Side-chain swaps in a nanobody against an AraC family regulator

The target is an AraC family transcriptional regulator from Bacillota, possibly just one domain of it: MSFYHILEYIDSHSSEPLEVQELARLCHMSYSHFAKLFRENYGRSCKEYIKYIRLNKAQDLLVNSDLDIDYIAQETGFYDSSHFIRQYKSWRGITPKQERKFIVS

The starting binder is a nanobody (VHH): QVQLQESGGGLVQAGGSLRLSCAVSGSISSIITMGWYRQAPGKQREFVASIFSFGSTSYRDSVKGRFTISRDNAKNTVYLQMNSLKPEDTAVYYCNAITRKNGPTWRLQMYWGQGTQVTVSS

The predicted pose of the binder on its target:
């Protein structure tokens, strides 16, 4: 797989386990070369980017549905609800539940 | 579905400053990351700076401490403040957005501005 398709791959597989070492292998690169190239092209580590993509998908589901928080965590590739809530709050400054209360349509 | 409109490029002497602006329109809520890239003649486009929605900033090592990326959410505008400019910073600067597409299949899209020339004379 071409390295320049990696964001599309991450996006379509974000609900599944994603190991950076496996992504590098898919691009026919060493881990070190992949990590360097990823940072040069996208400004952050691949692991940070995966987390950010998952959080954005979760926010989309929070805003556009009434799905349970537990279900959203699972569907967007988070380990469990507690981990999701902590990471969402760290990123957004508010919890998923609070996000729903502050939505303005 | 996102349009990017750059401004603020120009000619400046070494040691000077410029502020680039990127006005964003369209499906703004779908934006995950905004950034700046640059391309000098005969070279590949290279990363300069990025800012995540509700997130941190990141910079190319050679511009750290000299360049600052910021955004104004009320104006949907991303800025690149460039200080202590060097001739090596001469390039066409491109605004970039990475968005997610809402719909049955969630996916990322990359959008680019047309570029703005920055020329730093010695």
């Amino acid at each position: 797989m071409s390295f320049y398709h990696i964001l599309e791959y991450i996006d379509s597989h974000s609900s599944e386990p994603l190991e950076v070492q496996e992504l590098a292998r898919l691009c026919h690169m060493s881990y070190s070369h992949f990590a360097k190239l990823f940072r040069e092209n996208y400004g952050r580590s691949c692991k940070e980017y995966i987390k950010y993509i998952r959080l954005n998908k979760a926010q989309d589901l929070l805003v556009n549905s009434d799905l349970d928080i537990d279900y959203i965590a699972q569907e967007t590739g988070f380990y469990d609800s507690s981990h999701f809530i902590r990471q969402y709050k760290s990123w957004r400054g508010i919890t998923p539940k609070q996000e729903r209360k502050f939505i303005v349509s | 579905q996102v349009q990017l409109q750059e401004s603020g490029g120009g000619l400046v002497q070494a040691g000077g400053s410029l502020r680039l602006s990127c006005a964003v329109s369209g499906s703004i809520s779908s934006i995950i990351t905004m950034g700046w890239y640059r391309q000098a003649p005969g070279k590949q486009r290279e990363f300069v700076a990025s800012i995540f929605s509700f997130g941190s900033t990141s910079y190319r090592d050679s511009v750290k401490g000299r360049f600052t990326i910021s955004r104004d959410n009320a104006k949907n505008t991303v800025y690149l403040q460039m200080n202590s400019l060097k001739p090596e910073d001469t390039a066409v600067y491109y605004c970039n957005a990475i968005t997610r597409k809402n719909g049955p299949t969630w996916r990322l899209q990359m959008y680019w501005g047309q570029g703005t020339q920055v020329t730093v004379s010695s």

The site is mostly helical. The nanobody's framework meets target Asn41 and Gly43, and its binding loops CDR1 and CDR2 cover target Arg44, Tyr49, Tyr52, Asn56, Trp91 and Arg92. CDR3 reaches target Leu7, Asp11, Ile53, Lys57 and Asp60.

Each round makes one swap in the reference, the best nanobody so far. Numbering runs sequentially along each chain and follows no antibody scheme. All structures and effects on binding are a model's presumably reasonable guesses, and none has been measured.

1. What does p.Ser58Ala do to a CDR2 serine that hydrogen bonds to the backbone of target Gly43 and rests against target Arg44? Prediction: The variant is superior by the score and becomes the reference. Ala58 lies against both target residues, suggesting that a close fit to this loop matters more than the hydroxyl.

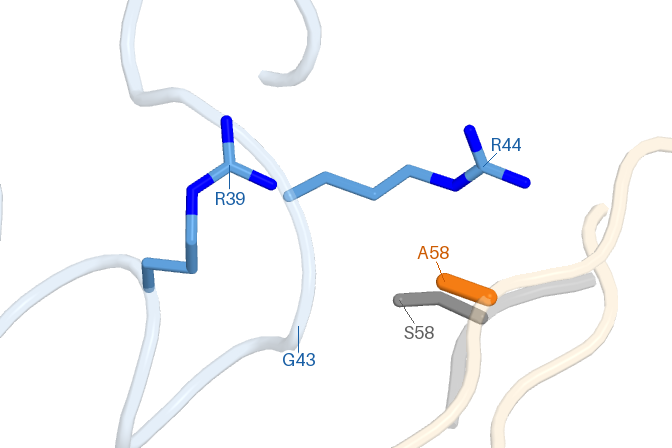
The swap p.Ser58Ala, with the old side chain gray, the new one orange, and target Arg39, Gly43 and Arg44 blue. Each close-up shows one of several predicted models, with close polar atoms joined by dashes; a bond that most other predictions lack is treated as absent in the text.

2. Binder Ser50 only grazes target Tyr42 and Arg44, so what follows from p.Ser50Trp? Prediction: Affinity is expected to fall sharply, and serine stays. The model cannot place the nanobody reliably, perhaps because an indole ring needs more room than this target loop leaves.

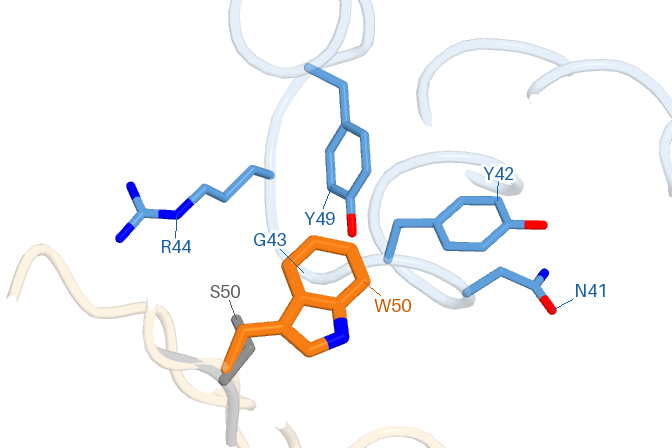
An overlay of p.Ser50Trp near target Tyr42, Gly43 and Arg44.

3. How does p.Phe54Leu fare, where the CDR2 ring leans on target Trp91 and Arg92? Prediction: The variant is far less likely to bind, by the model, and is dropped. No dependable complex emerges. A flat ring may suit the target's indole and guanidinium groups better than a branched chain does.

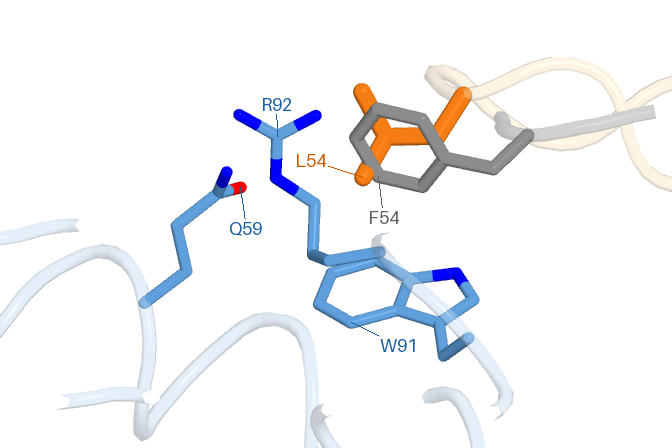
The swap p.Phe54Leu beside target Gln59, Trp91 and Arg92.

4. In CDR1, Ile32 sits against target Asn56. What happens with p.Ile32Thr? Prediction: The swap is predicted to be very harmful, so isoleucine remains. The binding arrangement becomes uncertain. Threonine keeps the branched shape but is shorter and polar, so lost nonpolar packing is a plausible cause.

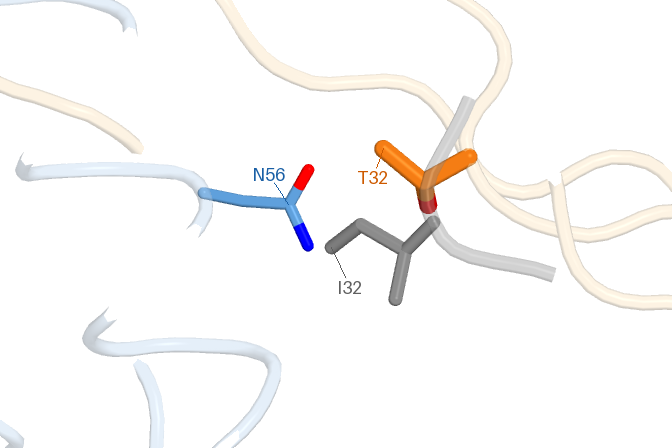
The swap p.Ile32Thr beside target Asn56.

5. What if p.Phe54Trp enlarges the binder ring that contacts target Trp91 and Arg92? Prediction: This nanobody is predicted to bind much worse, and the reference stands. It has no trustworthy placement. Taken with the leucine result, this suggests that the position depends on size as well as aromatic character.

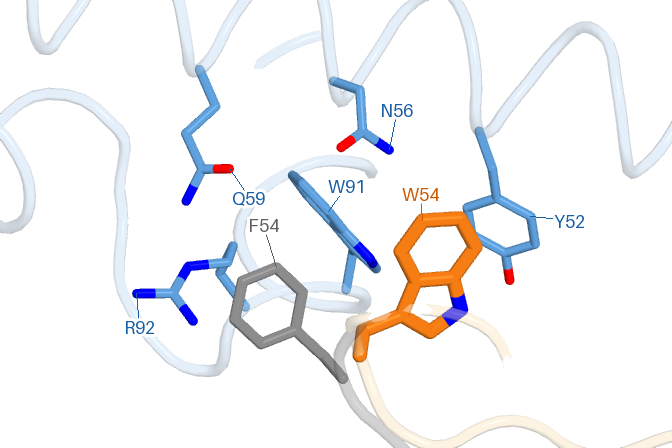
The swap p.Phe54Trp among target Tyr52, Trp91 and Arg92.

6. Binder Thr33 makes only glancing contact with target Tyr49. What is the effect of p.Thr33Gly? Prediction: Modelled affinity falls steeply, and threonine is kept. The model settles on no clear complex. So faint a contact does not explain the loss, though glycine may loosen CDR1.

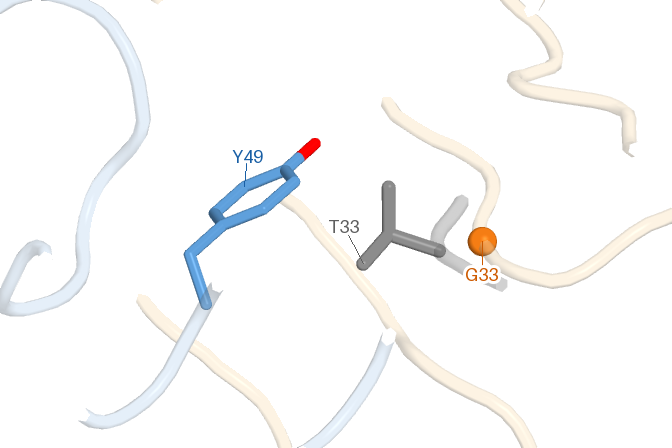
The swap p.Thr33Gly next to target Tyr49.

7. What comes of p.Thr57Asn, at a CDR2 position that brushes target Arg44? Prediction: The swap is predicted to be harmless, but brings no gain and is not adopted. Asn57 touches the arginine just as lightly, so neither side chain seems to contribute much.

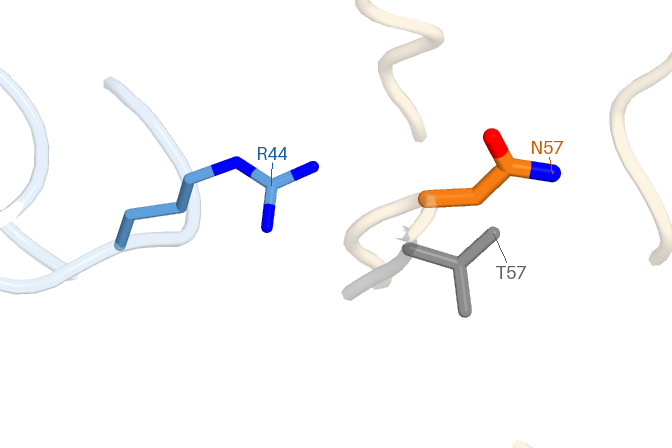
The swap p.Thr57Asn next to target Arg44.

8. Gly103 in CDR3 has no lasting contact with the target. How does p.Gly103Phe compare? Prediction: Computed affinity rises, and the swap joins Ala58 in the reference. Phe103 nestles against target Leu61, and its backbone hydrogen bonds to target Asp60. Elsewhere, binder Ser53 gains a backbone hydrogen bond to target Trp91 and binder Arg100 now hydrogen bonds to target Asn56, while binder Arg107 loses its backbone bond to target Asp11. Covering the nonpolar leucine probably helps seat the loop.

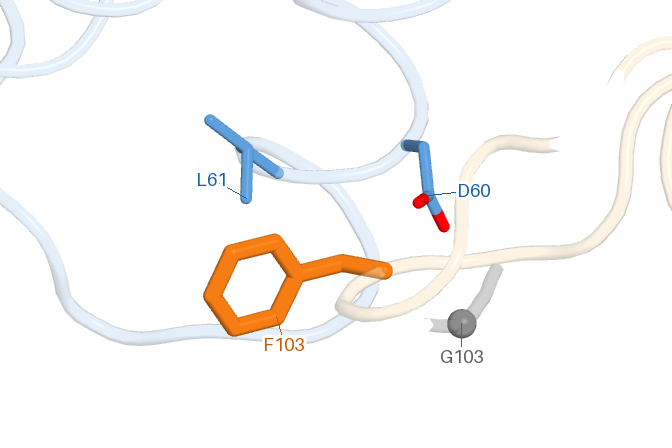
An overlay of p.Gly103Phe near target Asp60 and Leu61.

9. Binder Phe52 lies against target Arg44, Tyr49 and Tyr52. What does p.Phe52Arg bring? Prediction: The variant is far inferior by the score and is set aside. No convincing complex is found. The swap probably gives up ring packing with the tyrosines while putting a positive charge beside the target's own arginine.

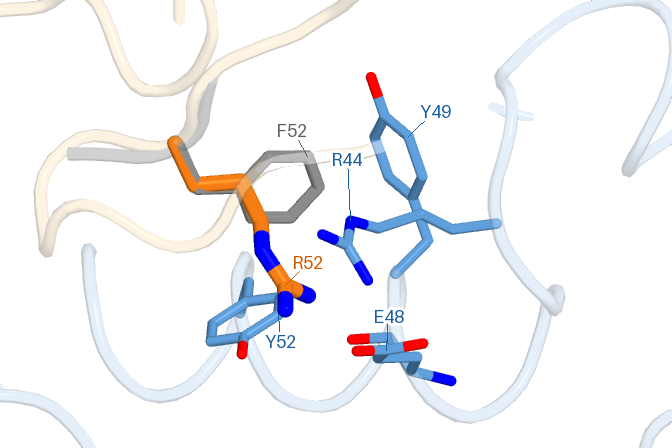
An overlay of p.Phe52Arg near target Arg44, Glu48, Tyr49 and Tyr52.

10. Leu108 in CDR3 contacts target Leu7 and Asp11, and its backbone hydrogen bonds to that aspartate. What about p.Leu108Phe? Prediction: Binding is much less likely, by the model, so leucine stays. The nanobody's position becomes doubtful. A larger, rigid ring may crowd the target helix and pull the backbone away from its partner.

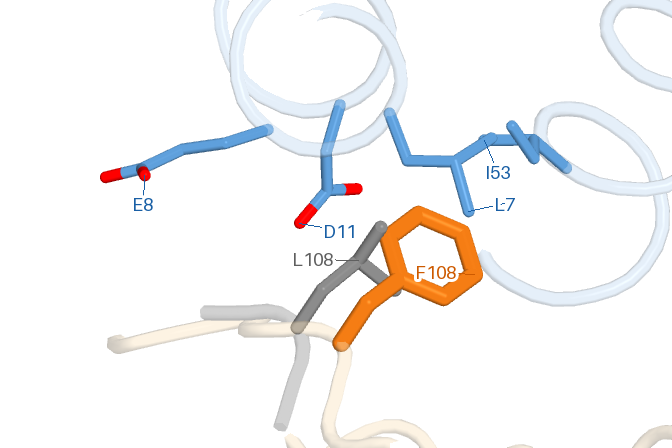
The swap p.Leu108Phe among target Leu7, Asp11 and Ile53.

11. What changes with p.Gly55Ser, where CDR2 just skims target Trp91? Prediction: Expected affinity holds about level, and the reference keeps glycine. Ser55 touches and hydrogen bonds to target Tyr52, while binder Arg100 loses its bond to the backbone of target Asn56. The gain and loss may cancel.

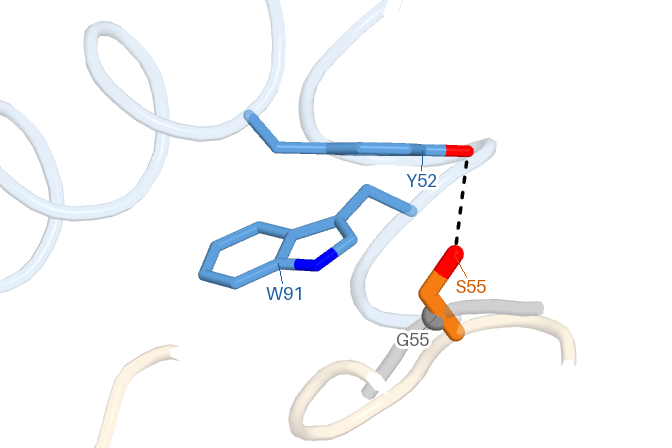
The swap p.Gly55Ser beside target Tyr52 and Trp91.

12. Binder Ser56 hydrogen bonds to target Arg44 through both backbone and side chain. How does p.Ser56Phe turn out? Prediction: The design is predicted to bind far worse and is discarded. The model offers no firm arrangement. Phenylalanine removes the hydroxyl, and its bulk may also keep the backbone from reaching the arginine.

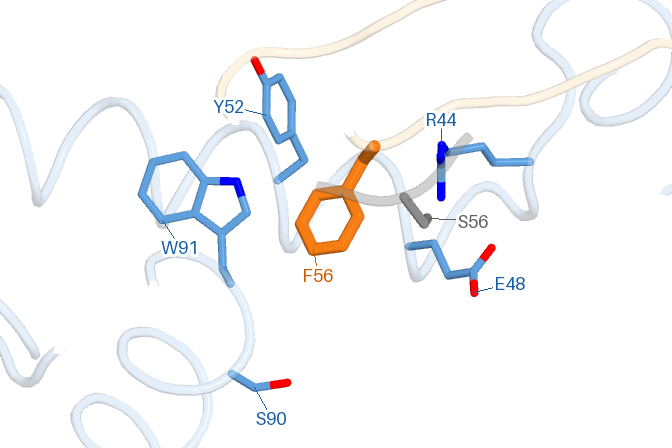
The swap p.Ser56Phe among target Arg44, Glu48, Tyr52 and Trp91.

13. Arg100 in CDR3 forms a salt bridge with target Asp60, hydrogen bonds to target Asn56, and presses against both and target Lys57. What results from p.Arg100Leu? Prediction: The swap is predicted to be helpful and enters the reference. Leu100 gives up the polar bonds but still rests on target Asn56 and Lys57. Binder Ile32 and Ser53 gain backbone hydrogen bonds to target Tyr52, and the isoleucine also settles against that tyrosine. A compact nonpolar residue may let the other loops seat better, outweighing the salt bridge.

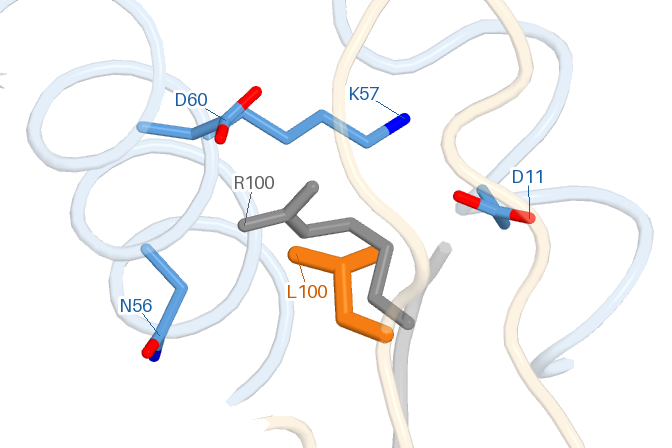
The swap p.Arg100Leu among target Asn56, Lys57 and Asp60.

14. Binder Leu108 now touches target Leu7, Asp11 and Ile53, keeping its backbone bond to the aspartate. What does p.Leu108Tyr do? Prediction: Computed affinity falls a long way, and the reference is unchanged. As with phenylalanine, no reliable complex appears, which suggests that this spot has too little room for an aromatic ring, with or without a hydroxyl.

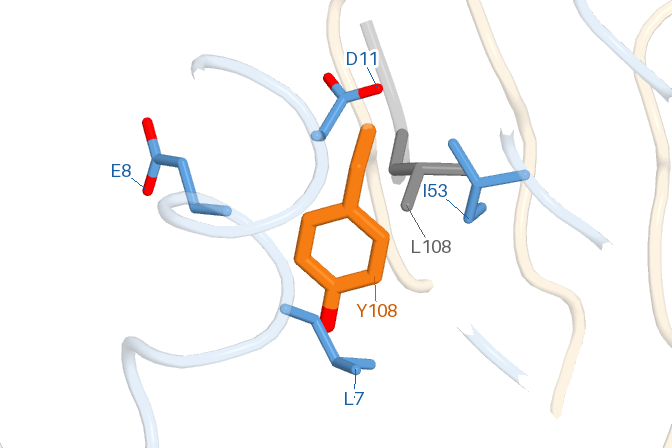
The swap p.Leu108Tyr among target Leu7, Asp11 and Ile53.

15. What if p.Thr57Gly removes the binder side chain at the fringe of target Arg44? Prediction: The two designs are about equal by the score, so threonine stays. Gly57 keeps the same marginal contact, implying that the side chain is dispensable.

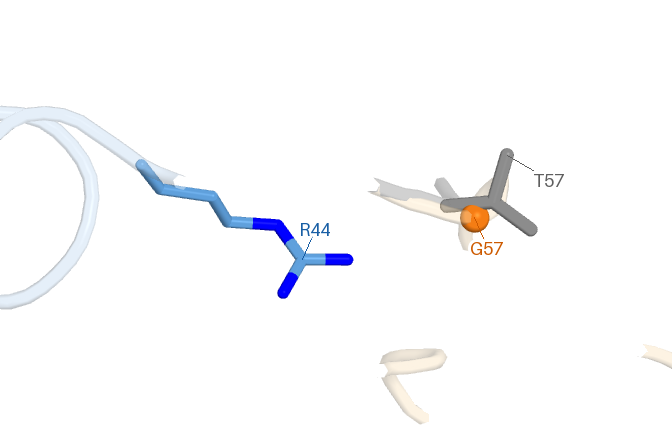
The swap p.Thr57Gly next to target Arg44.

16. And what if p.Thr57Gln lengthens that side chain, which scarcely meets target Arg44? Prediction: The variant is about as likely to bind, by the model, and is not carried forward. Gln57 still only brushes the arginine, so extra reach apparently finds nothing useful.

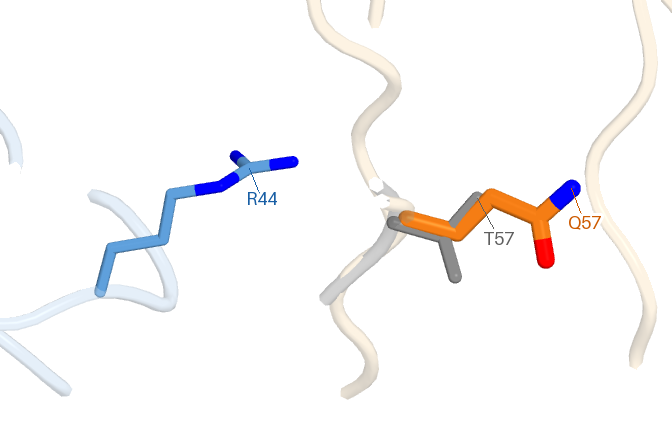
The swap p.Thr57Gln next to target Arg44.

17. Binder Phe54 still leans on target Trp91 and Arg92. How does p.Phe54Leu fare now that the reference carries Leu100 and Phe103? Prediction: It is predicted to bind worse, though less drastically than in round 3, and phenylalanine stays. Leu54 reaches the same partners, but binder Ser50 loses a hydrogen bond that it makes to target Arg44 in the reference. The altered CDR3 may hold the complex together despite a poorer fit here.

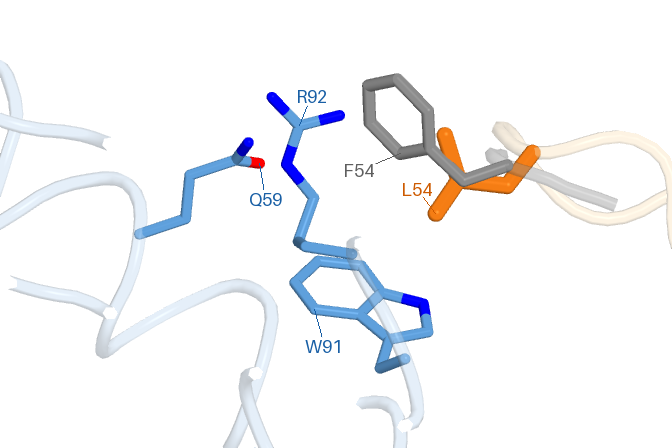
The swap p.Phe54Leu beside target Gln59, Trp91 and Arg92.

18. The backbone of binder Ser56 hydrogen bonds to target Arg44. What follows from p.Ser56Ile? Prediction: The variant is inferior by the score and is not kept. Ile56 trades that bond for contact with target Tyr52. Binder Ile32 no longer rests on that tyrosine, and binder Ser50 loses its bond to target Arg44. As with phenylalanine, nonpolar bulk here seems to upset the fit.

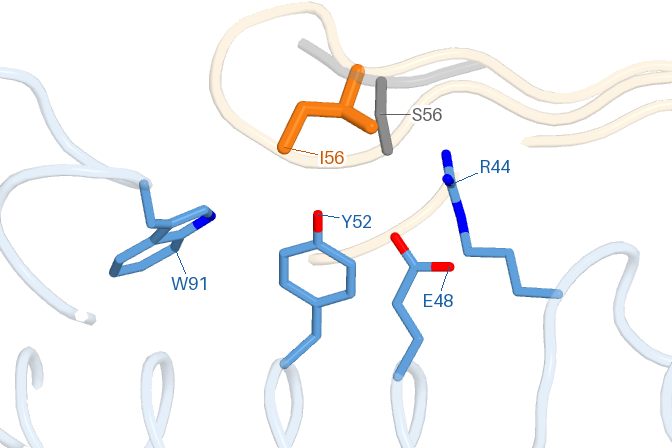
The swap p.Ser56Ile among target Arg44, Glu48, Tyr52 and Trp91.

The best design overall is p.Ser58Ala + p.Arg100Leu + p.Gly103Phe. It is predicted to bind far better than the starting nanobody, and its interface is modelled with confidence.

Its sequence is: QVQLQESGGGLVQAGGSLRLSCAVSGSISSIITMGWYRQAPGKQREFVASIFSFGSTAYRDSVKGRFTISRDNAKNTVYLQMNSLKPEDTAVYYCNAITLKNFPTWRLQMYWGQGTQVTVSS

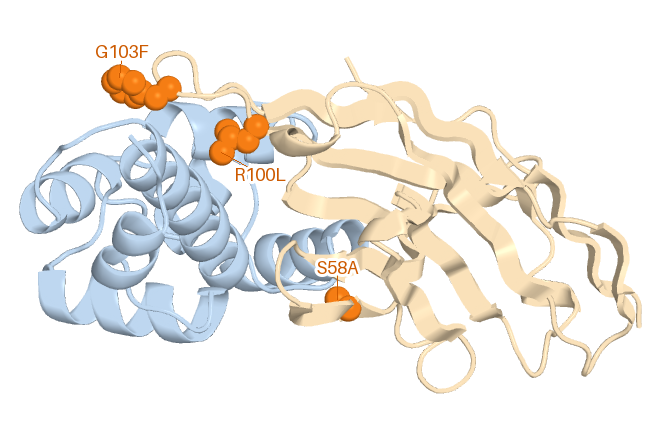
The whole final complex, with the target pale blue, the binder pale orange and the side chains that differ from the start as orange spheres.

What does this target want from a binder? The predictions favor closely fitted, largely nonpolar side chains supported by backbone hydrogen bonds. In CDR2, that means Phe52 against target Arg44, Tyr49 and Tyr52, and Phe54 against target Trp91 and Arg92. In CDR1, it means Ile32 against target Tyr52 and Asn56, with binder Thr33 retained beside it. Around target Gly43 and Arg44, the model prefers small residues, namely binder Ser50, Ser56 and Ala58.

In CDR3, the predictions favor Leu100 against target Asn56 and Lys57, even at the cost of a salt bridge, and Phe103 over target Leu61. They also favor binder Leu108 against target Leu7 and Ile53, with its backbone bonded to target Asp11. Binder Ser53 and Trp106 sit in the interface too, but no swap tests them.

The predictions argue against bulk at binder positions 50 and 56, arginine at 52, leucine or tryptophan at 54, threonine at 32, glycine at 33 and aromatic rings at 108. Binder position 57 accepts asparagine, glycine or glutamine, and position 55 accepts serine, all without predicted benefit.